# A nanobody against the helical face of a plant HscB domain

A glutamate stands out at this site, set in an acidic stretch of helix beside a small hydrophobic patch. It belongs to the target, the C-terminal oligomerisation domain of co-chaperone HscB from flowering plants (Mesangiospermae). All structures and binding effects here are computed predictions, not laboratory measurements.

Target: MQLEGAHVDEEQTVSDPELLAEIMEIREAVEEVANPPALQQIQFQVKGSLDHWSKSFENAFKKRKFKEAITSIQRMTYYSRINEEIMRKL

Starting nanobody: QVQLVESGGGLVQPRGSLRLSCAASGFTFRKYKMSWYRQAPGKEREMVSTILRSGISYNYSDSVKGRFTISRDNAKNTVYLHMNSLKPEDTAVYYCNARSGSDSPWGQGTQVTVSS

Predicted complex (target, then binder):
Amino acid sequence: MQLEGAHVDEEQTVSDPELLAEIMEIREAVEEVANPPALQQIQFQVKGSLDHWSKSFENAFKKRKFKEAITSIQRMTYYSRINEEIMRKL
Amino acid sequence: QVQLVESGGGLVQPRGSLRLSCAASGFTFRKYKMSWYRQAPGKEREMVSTILRSGISYNYSDSVKGRFTISRDNAKNTVYLHMNSLKPEDTAVYYCNARSGSDSPWGQGTQVTVSS
Repeated sequence: MQLEGAHVDEEQTVSDPELLAEIMEIREAVEEVANPPALQQIQFQVKGSLDHWSKSFENAFKKRKFKEAITSIQRMTYYSRINEEIMRKL
Repeated sequence: QVQLVESGGGLVQPRGSLRLSCAASGFTFRKYKMSWYRQAPGKEREMVSTILRSGISYNYSDSVKGRFTISRDNAKNTVYLHMNSLKPEDTAVYYCNARSGSDSPWGQGTQVTVSS
């Protein structure tokens, strides 16, 4: 499975089924819990994941490992959207 | 056959520590969120904590926050509850639960008794 350019977009989508399932699970948890402390517990870990993948992107880009860089951006995008949802509910 | 087996319970002195384990078999462990619950005599079963397949943990009850940590090892099909600074009010049967959609198997429980 390759994470290269637009000509393999369907394969990129298929290559992330476990990630998509994990992201959906986190979103379900965010929707399920209403109280700010539980949301903040999830947010703290989501922000940690954002920081992790941001650093992975920087490293991959410096080393010209563009498949890894694309993967890092995809993961950052999903976690960033979750954080935005949490911020709207707080 | 779907099976969850808790272990690690026992008698412990106040301010002591225990690590509970829940070994899973008969299903794809890494696809399930895992939770610990407990039930003290005469009380309803209550949530202790949940850990998602991603490793995110939440829903620590106020009474255990800062003292208990849930973790999982997908290679060993096991979820753990590391309990520190134990108090007599932590005395209960501790149950492991797995959930994926409407499928929600339970273990038989392990007794934790905190007394001096």

Numbering runs sequentially along each chain, without an antibody scheme. The glutamate is E25, and the site also includes the target's acidic E18, E22 and E32, nonpolar A21, I26, A29, V33, A38 and I42, and polar Q41 and Q45. The nanobody meets it mainly through CDR2. Edits always refer to the nanobody, and each design is built on and compared with the running best.

## CDR2 along the glutamine-bearing helix

Design 1 is M34I/N59G. M34 in CDR1 has no steady target contact, and N59 in CDR2 only grazes the target's V33. The pair is predicted to bind much better and becomes the running best. I34 stays off the target, while the G59 backbone hydrogen-bonds to Q41. The binder's L52 also gains A29, and R53 gains A21. Losing a side chain may let CDR2 settle closer, though neither edit is tried alone.

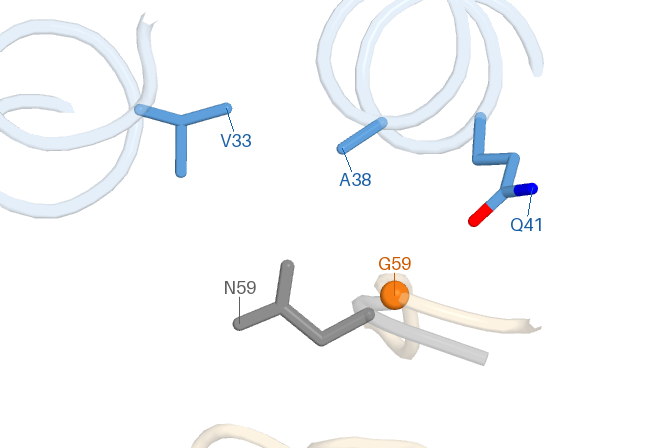
N59G near V33, A38 and Q41, with the old side chain gray, the new one orange and target residues blue. Throughout, dashed lines are the polar contacts of just the one model drawn; the text follows the consensus of the predictions, so the two can differ.

Design 2, S57L, replaces a serine whose backbone hydrogen-bonds to the target's Q45. It is predicted to be highly damaging. No reliable pose emerges, so the cause is uncertain, but a branched, nonpolar side chain may sit poorly beside the glutamine.

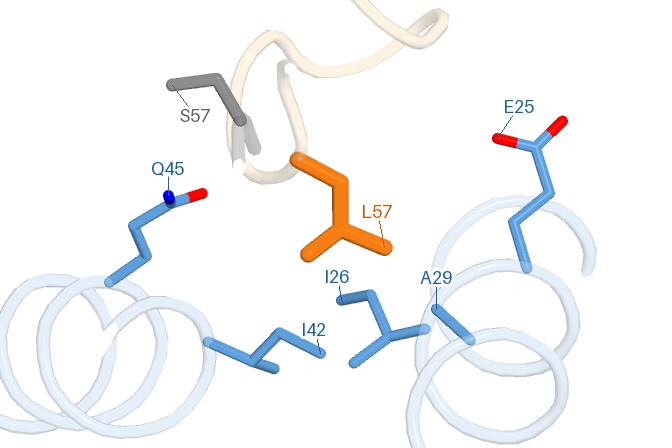
S57L with target residues E25, I26, A29, I42 and Q45.

In design 3, Y58V shortens the tyrosine lying against the target's A29, V33 and I42. Predicted binding is far worse, and the complex cannot be modelled with confidence. Valine is hydrophobic but probably too short to span this patch.

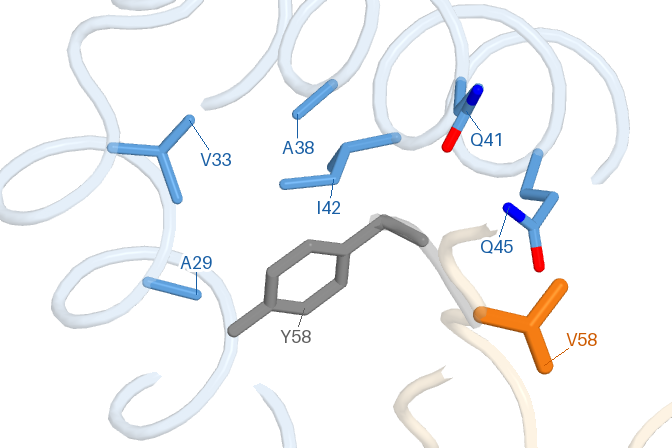
Y58V laid onto the earlier pose, near A29, V33, I42 and Q45.

## Around E32 and the hydrophobic patch

Design 4 is K33W, at a CDR1 lysine that forms a salt bridge with the target's E32. It is predicted to bind much worse. The tryptophan lies against E25, E28, A29 and E32, but the bridge is gone, R53 loses A21 and E22, and Y58 loses A29. New packing apparently cannot repay the lost charge pair and the disturbance to CDR2.

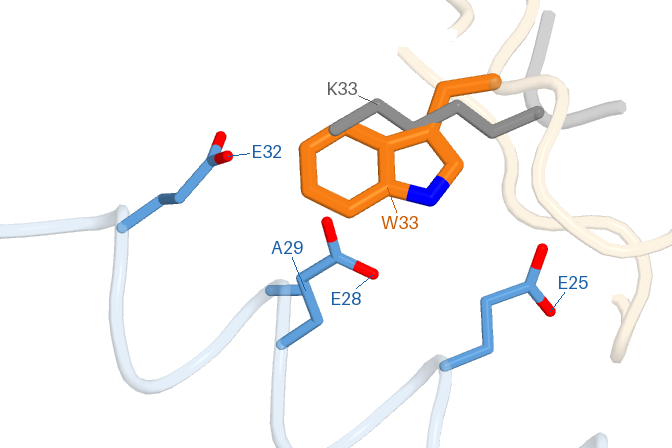
K33W beside the target's E25, E28, A29 and E32.

Design 5, Y58R, puts arginine in place of the ring covering the target's A29, V33 and I42. The edit is predicted to be severely damaging and leaves the pose undetermined. Arginine has the length that valine lacks, so the patch seems to need a broad, uncharged surface as well as reach.

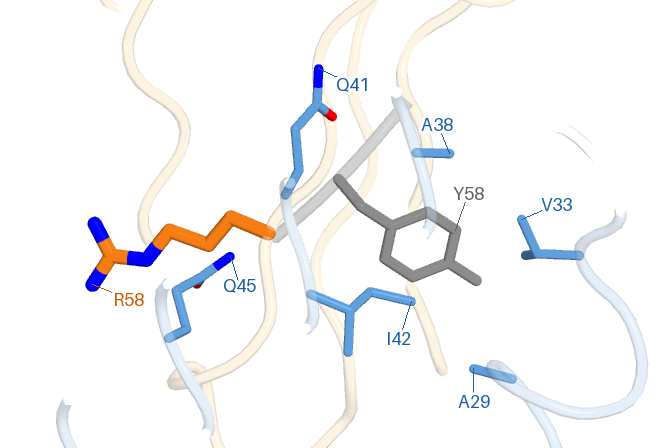
Y58R on the earlier pose, near A29, V33, I42 and Q45.

S100R, design 6, changes a CDR3 serine with no lasting target contact. It is predicted to bind better and is carried forward. R100 makes no steady contact either, although Y58 now also rests against Q41. Extra positive charge may suit an acidic target at a distance, but the contacts do not establish this.

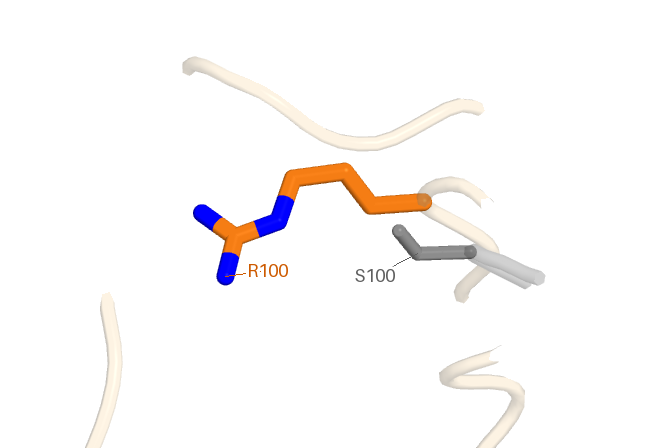
S100R, with no target residue close enough to be drawn.

## CDR2 against the acidic helix

Design 7 is L52Y, at the leucine nestled against the target's E25, I26 and A29. Binding is predicted to be far worse. The tyrosine keeps E25 and A29 and hydrogen-bonds to E32, and S54 gains hydrogen bonds to E25. However, position 52 lets go of I26, I56 loses I42, and R53 loses A21 and E22. The ring probably pries apart close packing that the new polar bonds cannot replace.

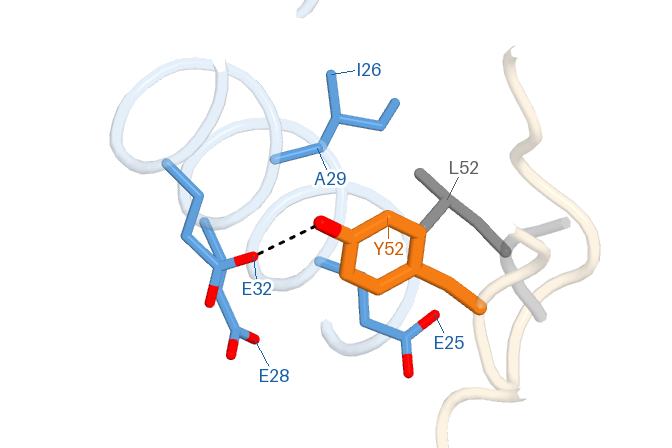
L52Y among the target's E25, I26, E28, A29 and E32.

Design 8, L52F/I56T, changes that leucine along with the isoleucine touching the target's I26, I42 and Q45. It is predicted to bind much worse, with no dependable placement. Phenylalanine may crowd the helix, or threonine may offer too little nonpolar surface.

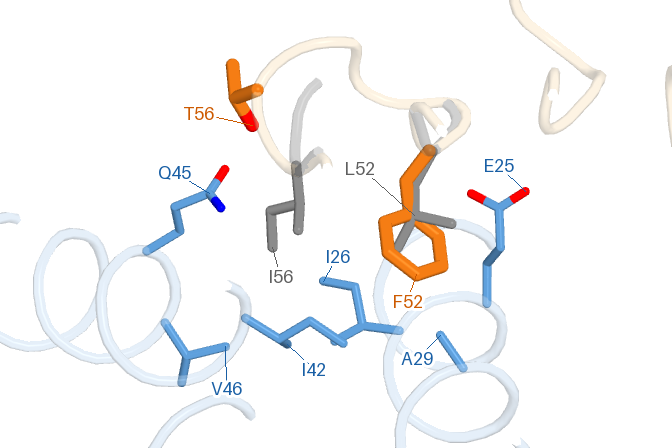
L52F/I56T laid onto the earlier pose, near E25, I26, A29, I42 and Q45.

Design 9 is K31Y/R53Q. K31 in CDR1 just brushes the target's E18, while R53 lies along A21, E22 and E25, holding E25 by a backbone hydrogen bond and a salt bridge. The combination is predicted to be strongly damaging. Y31 finds no steady partner. Q53 keeps the backbone bond and packing at E25 but loses the bridge, A21 and E22, and Y58 leaves Q41. Removing positive charges opposite the glutamates is a plausible cause.

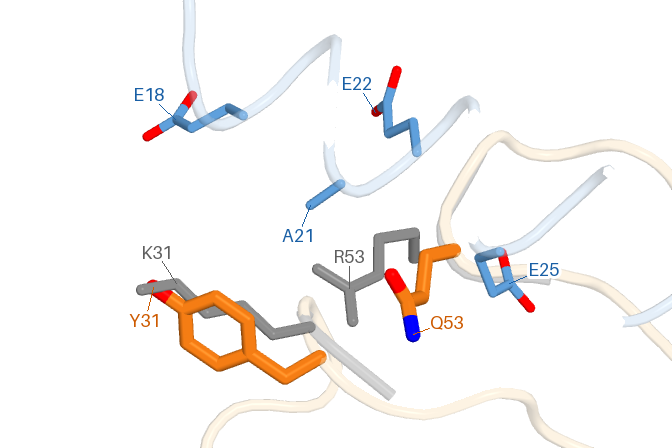
K31Y/R53Q facing the target's E18, A21, E22 and E25.

In design 10, L52M/R53K/S54Y alters the same leucine and arginine plus the serine resting against the target's E22. Predicted binding is far worse. M52 retains leucine's partners, while K53 holds only E25, without the salt bridge. Y54 reaches A21 and E22 and bonds to E25 through its backbone. Further along, Y60 gains Q41 as Y58 loses both Q41 and A29. Preserving charge evidently does not preserve the fit, though no single edit can be blamed.

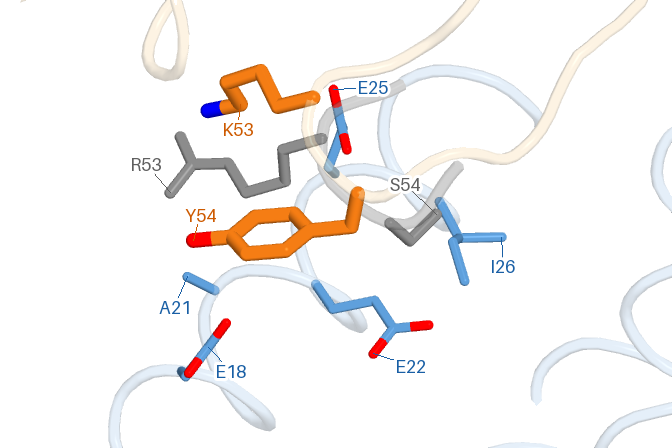
R53K and S54Y with the target's E18, A21, E22, E25 and I26.

Design 11, S54D, changes only the serine beside the target's E22. It is predicted to be very damaging, and no convincing complex forms in the model. Repulsion between aspartate and the nearby glutamates is the likely reason.

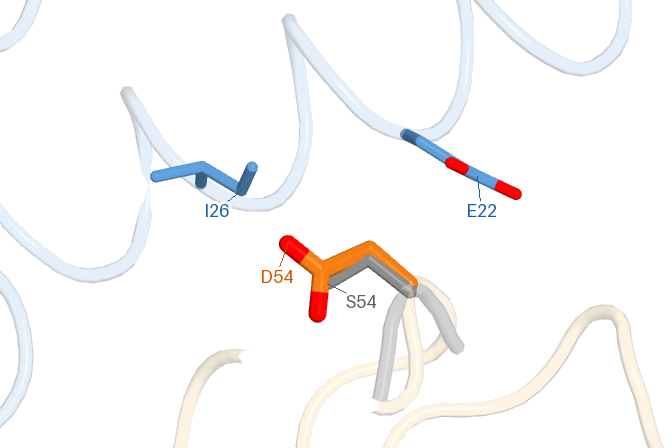
S54D on the earlier pose, beside E22 and I26.

Design 12 is R53D/S54K/R99Q. R53 spans the target's A21, E22 and E25, S54 touches E22, and R99 in CDR3 has no steady contact. This set is predicted to bind much worse. D53 retains only the backbone bond to E25, K54 meets E22 without a salt bridge, and Q99 stays away. The added lysine seemingly cannot offset two lost arginines and an acid facing the acidic helix.

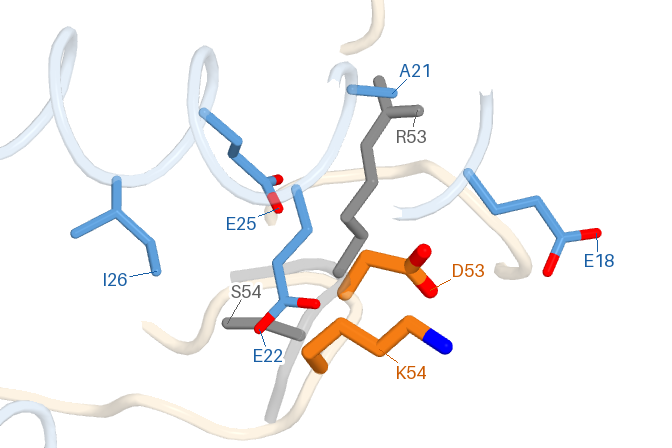
R53D and S54K near the target's E18, A21, E22, E25 and I26.

Design 13, I56L, swaps isomers at the residue fitted against the target's I26, I42 and Q45. Even this is predicted to be highly damaging, and the pose becomes uncertain. Size and hydrophobicity hardly change, which suggests that isoleucine's branching shape matters here.

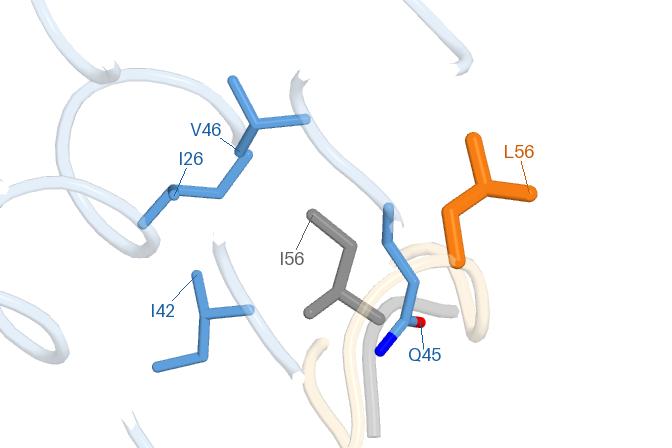
I56L laid onto the earlier pose, near I26, I42, Q45 and V46.

## CDR1 and the neighbouring CDR2 contacts

Design 14 is R30H/Y32L/K33N. R30 lightly touches the target's E18 and Y32 grazes E25, while K33 has a backbone bond to E25 and the salt bridge with E32. The design is predicted to bind far worse. The pose shifts, H30 and L32 make no steady contact, and N33 bonds to Q41 through its backbone. L52 loses A29, and R53 loses A21 and E22. As with K33W, losing the lysine may unsettle CDR2, though the other edits could contribute.

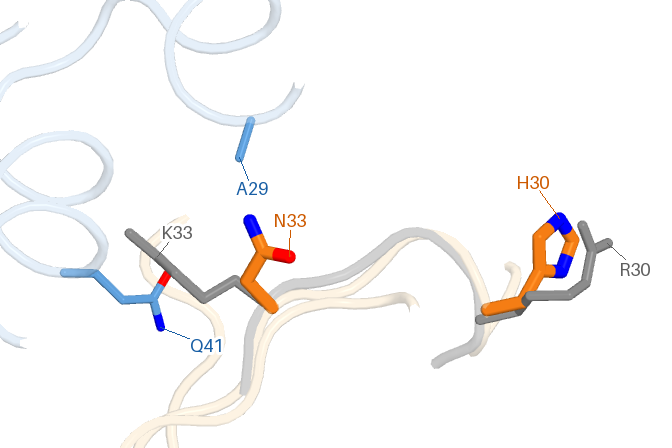
K33N and R30H with A29 and Q41, the old binder laid onto the new pose.

Design 15, L52Y/I56S/S57H, replaces the leucine on the target's E25, I26 and A29, the isoleucine on I26, I42 and Q45, and the serine bonded to Q45. Binding is predicted to be much worse, with no trustworthy pose. L52Y is already costly alone and I56S strips away nonpolar surface, so this says little about the histidine.

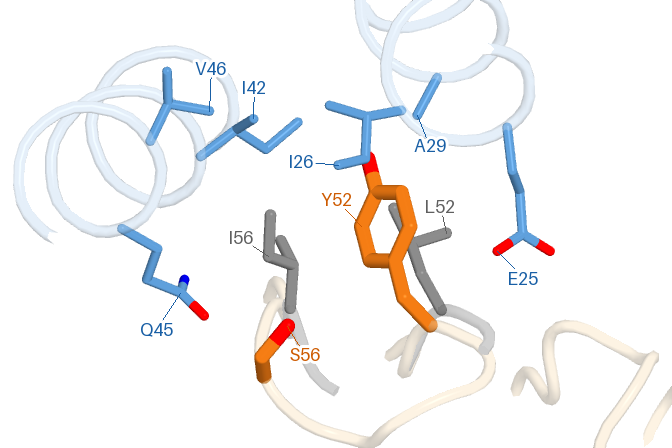
L52Y and I56S on the earlier pose, near E25, I26, A29, I42 and Q45.

In design 16, K31L/R53M removes the lysine skimming the target's E18 and the arginine spanning A21, E22 and E25. The pair is predicted to be severely damaging, and the model cannot place it reliably. Methionine keeps much of arginine's length, but neither replacement can pair with a glutamate, which may explain the loss.

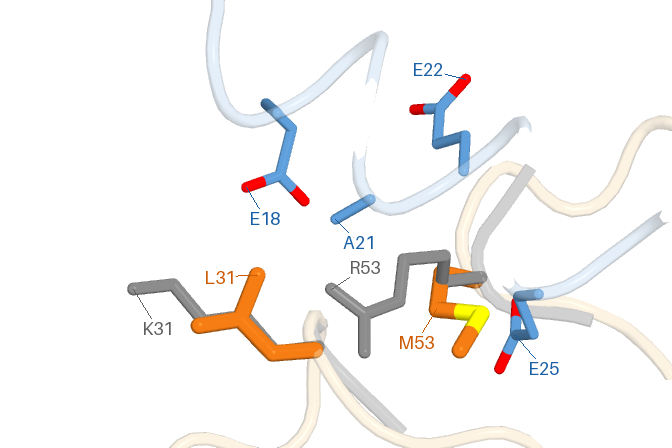
K31L/R53M laid onto the earlier pose, facing E18, A21, E22 and E25.

Design 17 is R30K/K31I/S57H. R30 and K31 make only glancing contact with the target's E18, and S57 holds Q45 through its backbone. The edits are predicted to be advantageous, and all three enter the running best. K30 still grazes E18, and I31 has no steady contact. H57 keeps the backbone bond while adding a side-chain hydrogen bond and packing with Q45, and R99 gains a salt bridge with E32. A polar ring plausibly suits the glutamine better than leucine does, although its contribution is not isolated.

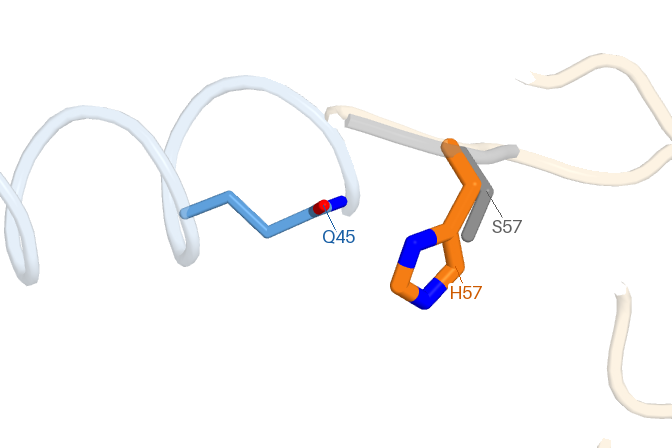
S57H beside the target's Q45.

## The CDR2 tyrosine, glycine and arginine

Design 18 is Y58A/G59L. Y58 now covers the target's A29, V33, A38, Q41 and I42, and the G59 backbone bonds to Q41. The design is predicted to bind far worse, and its placement is unresolved. Alanine presumably leaves the patch bare, while leucine may obstruct the backbone's approach.

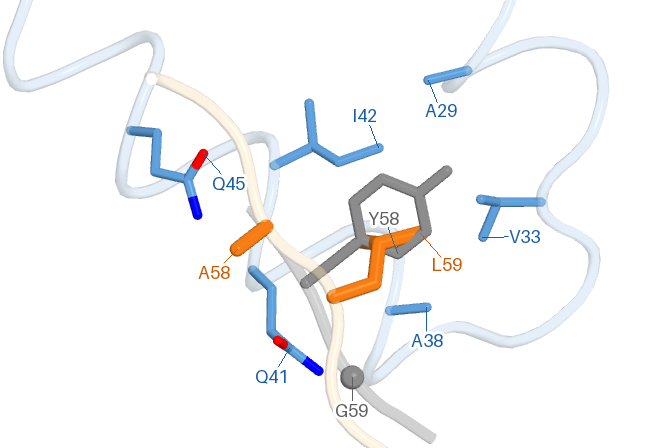
Y58A/G59L near the target's A29, V33, A38, Q41, I42 and Q45.

Design 19, R53L, replaces the arginine that runs along the target's A21, E22 and E25 and bonds to E25 through its backbone. It is predicted to be highly damaging, without a credible pose. This lone edit suggests that a shorter, neutral chain cannot stand in for arginine's reach and charge.

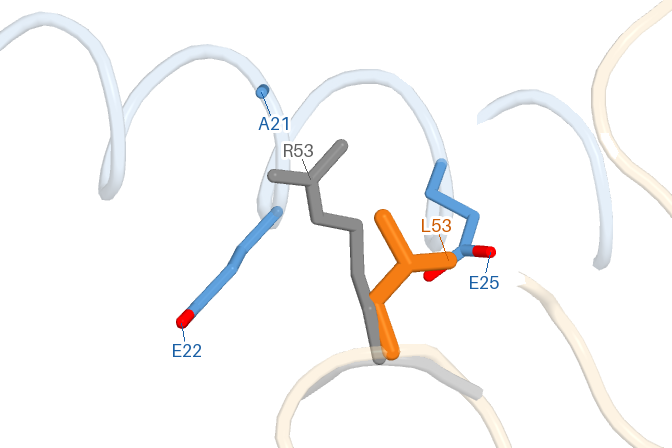
R53L on the earlier pose, near A21, E22 and E25.

## The resulting interface

Design 17 is the best overall, carrying R30K/K31I/M34I/S57H/N59G/S100R. It is predicted to bind much better than the starting nanobody, with a confidently modelled interface.

Final nanobody: QVQLVESGGGLVQPRGSLRLSCAASGFTFKIYKISWYRQAPGKEREMVSTILRSGIHYGYSDSVKGRFTISRDNAKNTVYLHMNSLKPEDTAVYYCNARRGSDSPWGQGTQVTVSS

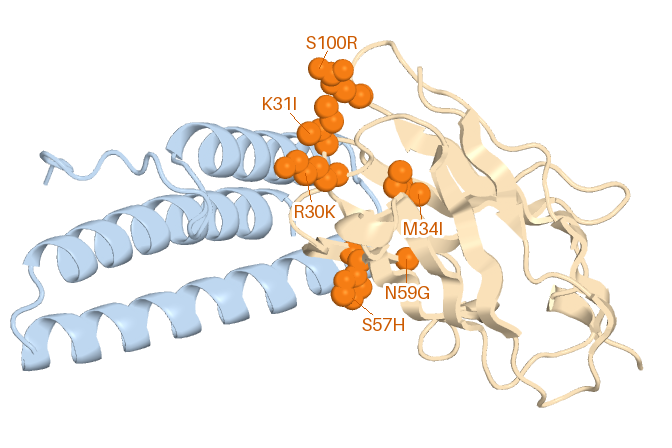
The whole final complex, with the target pale blue, the binder pale orange and side chains that differ from the start as orange spheres.

The predictions favor a binder whose CDR2 carries the interface. It needs closely fitted aliphatic side chains, L52 against the target's E25, I26 and A29, and I56 against I26, I42 and Q45. It also needs a broad aromatic, Y58, over the patch formed by A29, V33, A38 and I42.

Along the acidic helix, they favor arginine at 53, a small neutral serine at 54, and K33 and R99 paired with the target's E32. At the glutamines, the best design uses H57 for Q45 and the G59 backbone for Q41, though both arrive with other edits. Framework Y60 rests beside the target's N35 and A38.

The changes to avoid are acids facing E22 and E25, loss of R53 or K33, aromatic bulk at 52, leucine at 56 or 57, and a short or charged residue at 58. Added contacts are not predicted to help when they come at the cost of the existing CDR2 packing.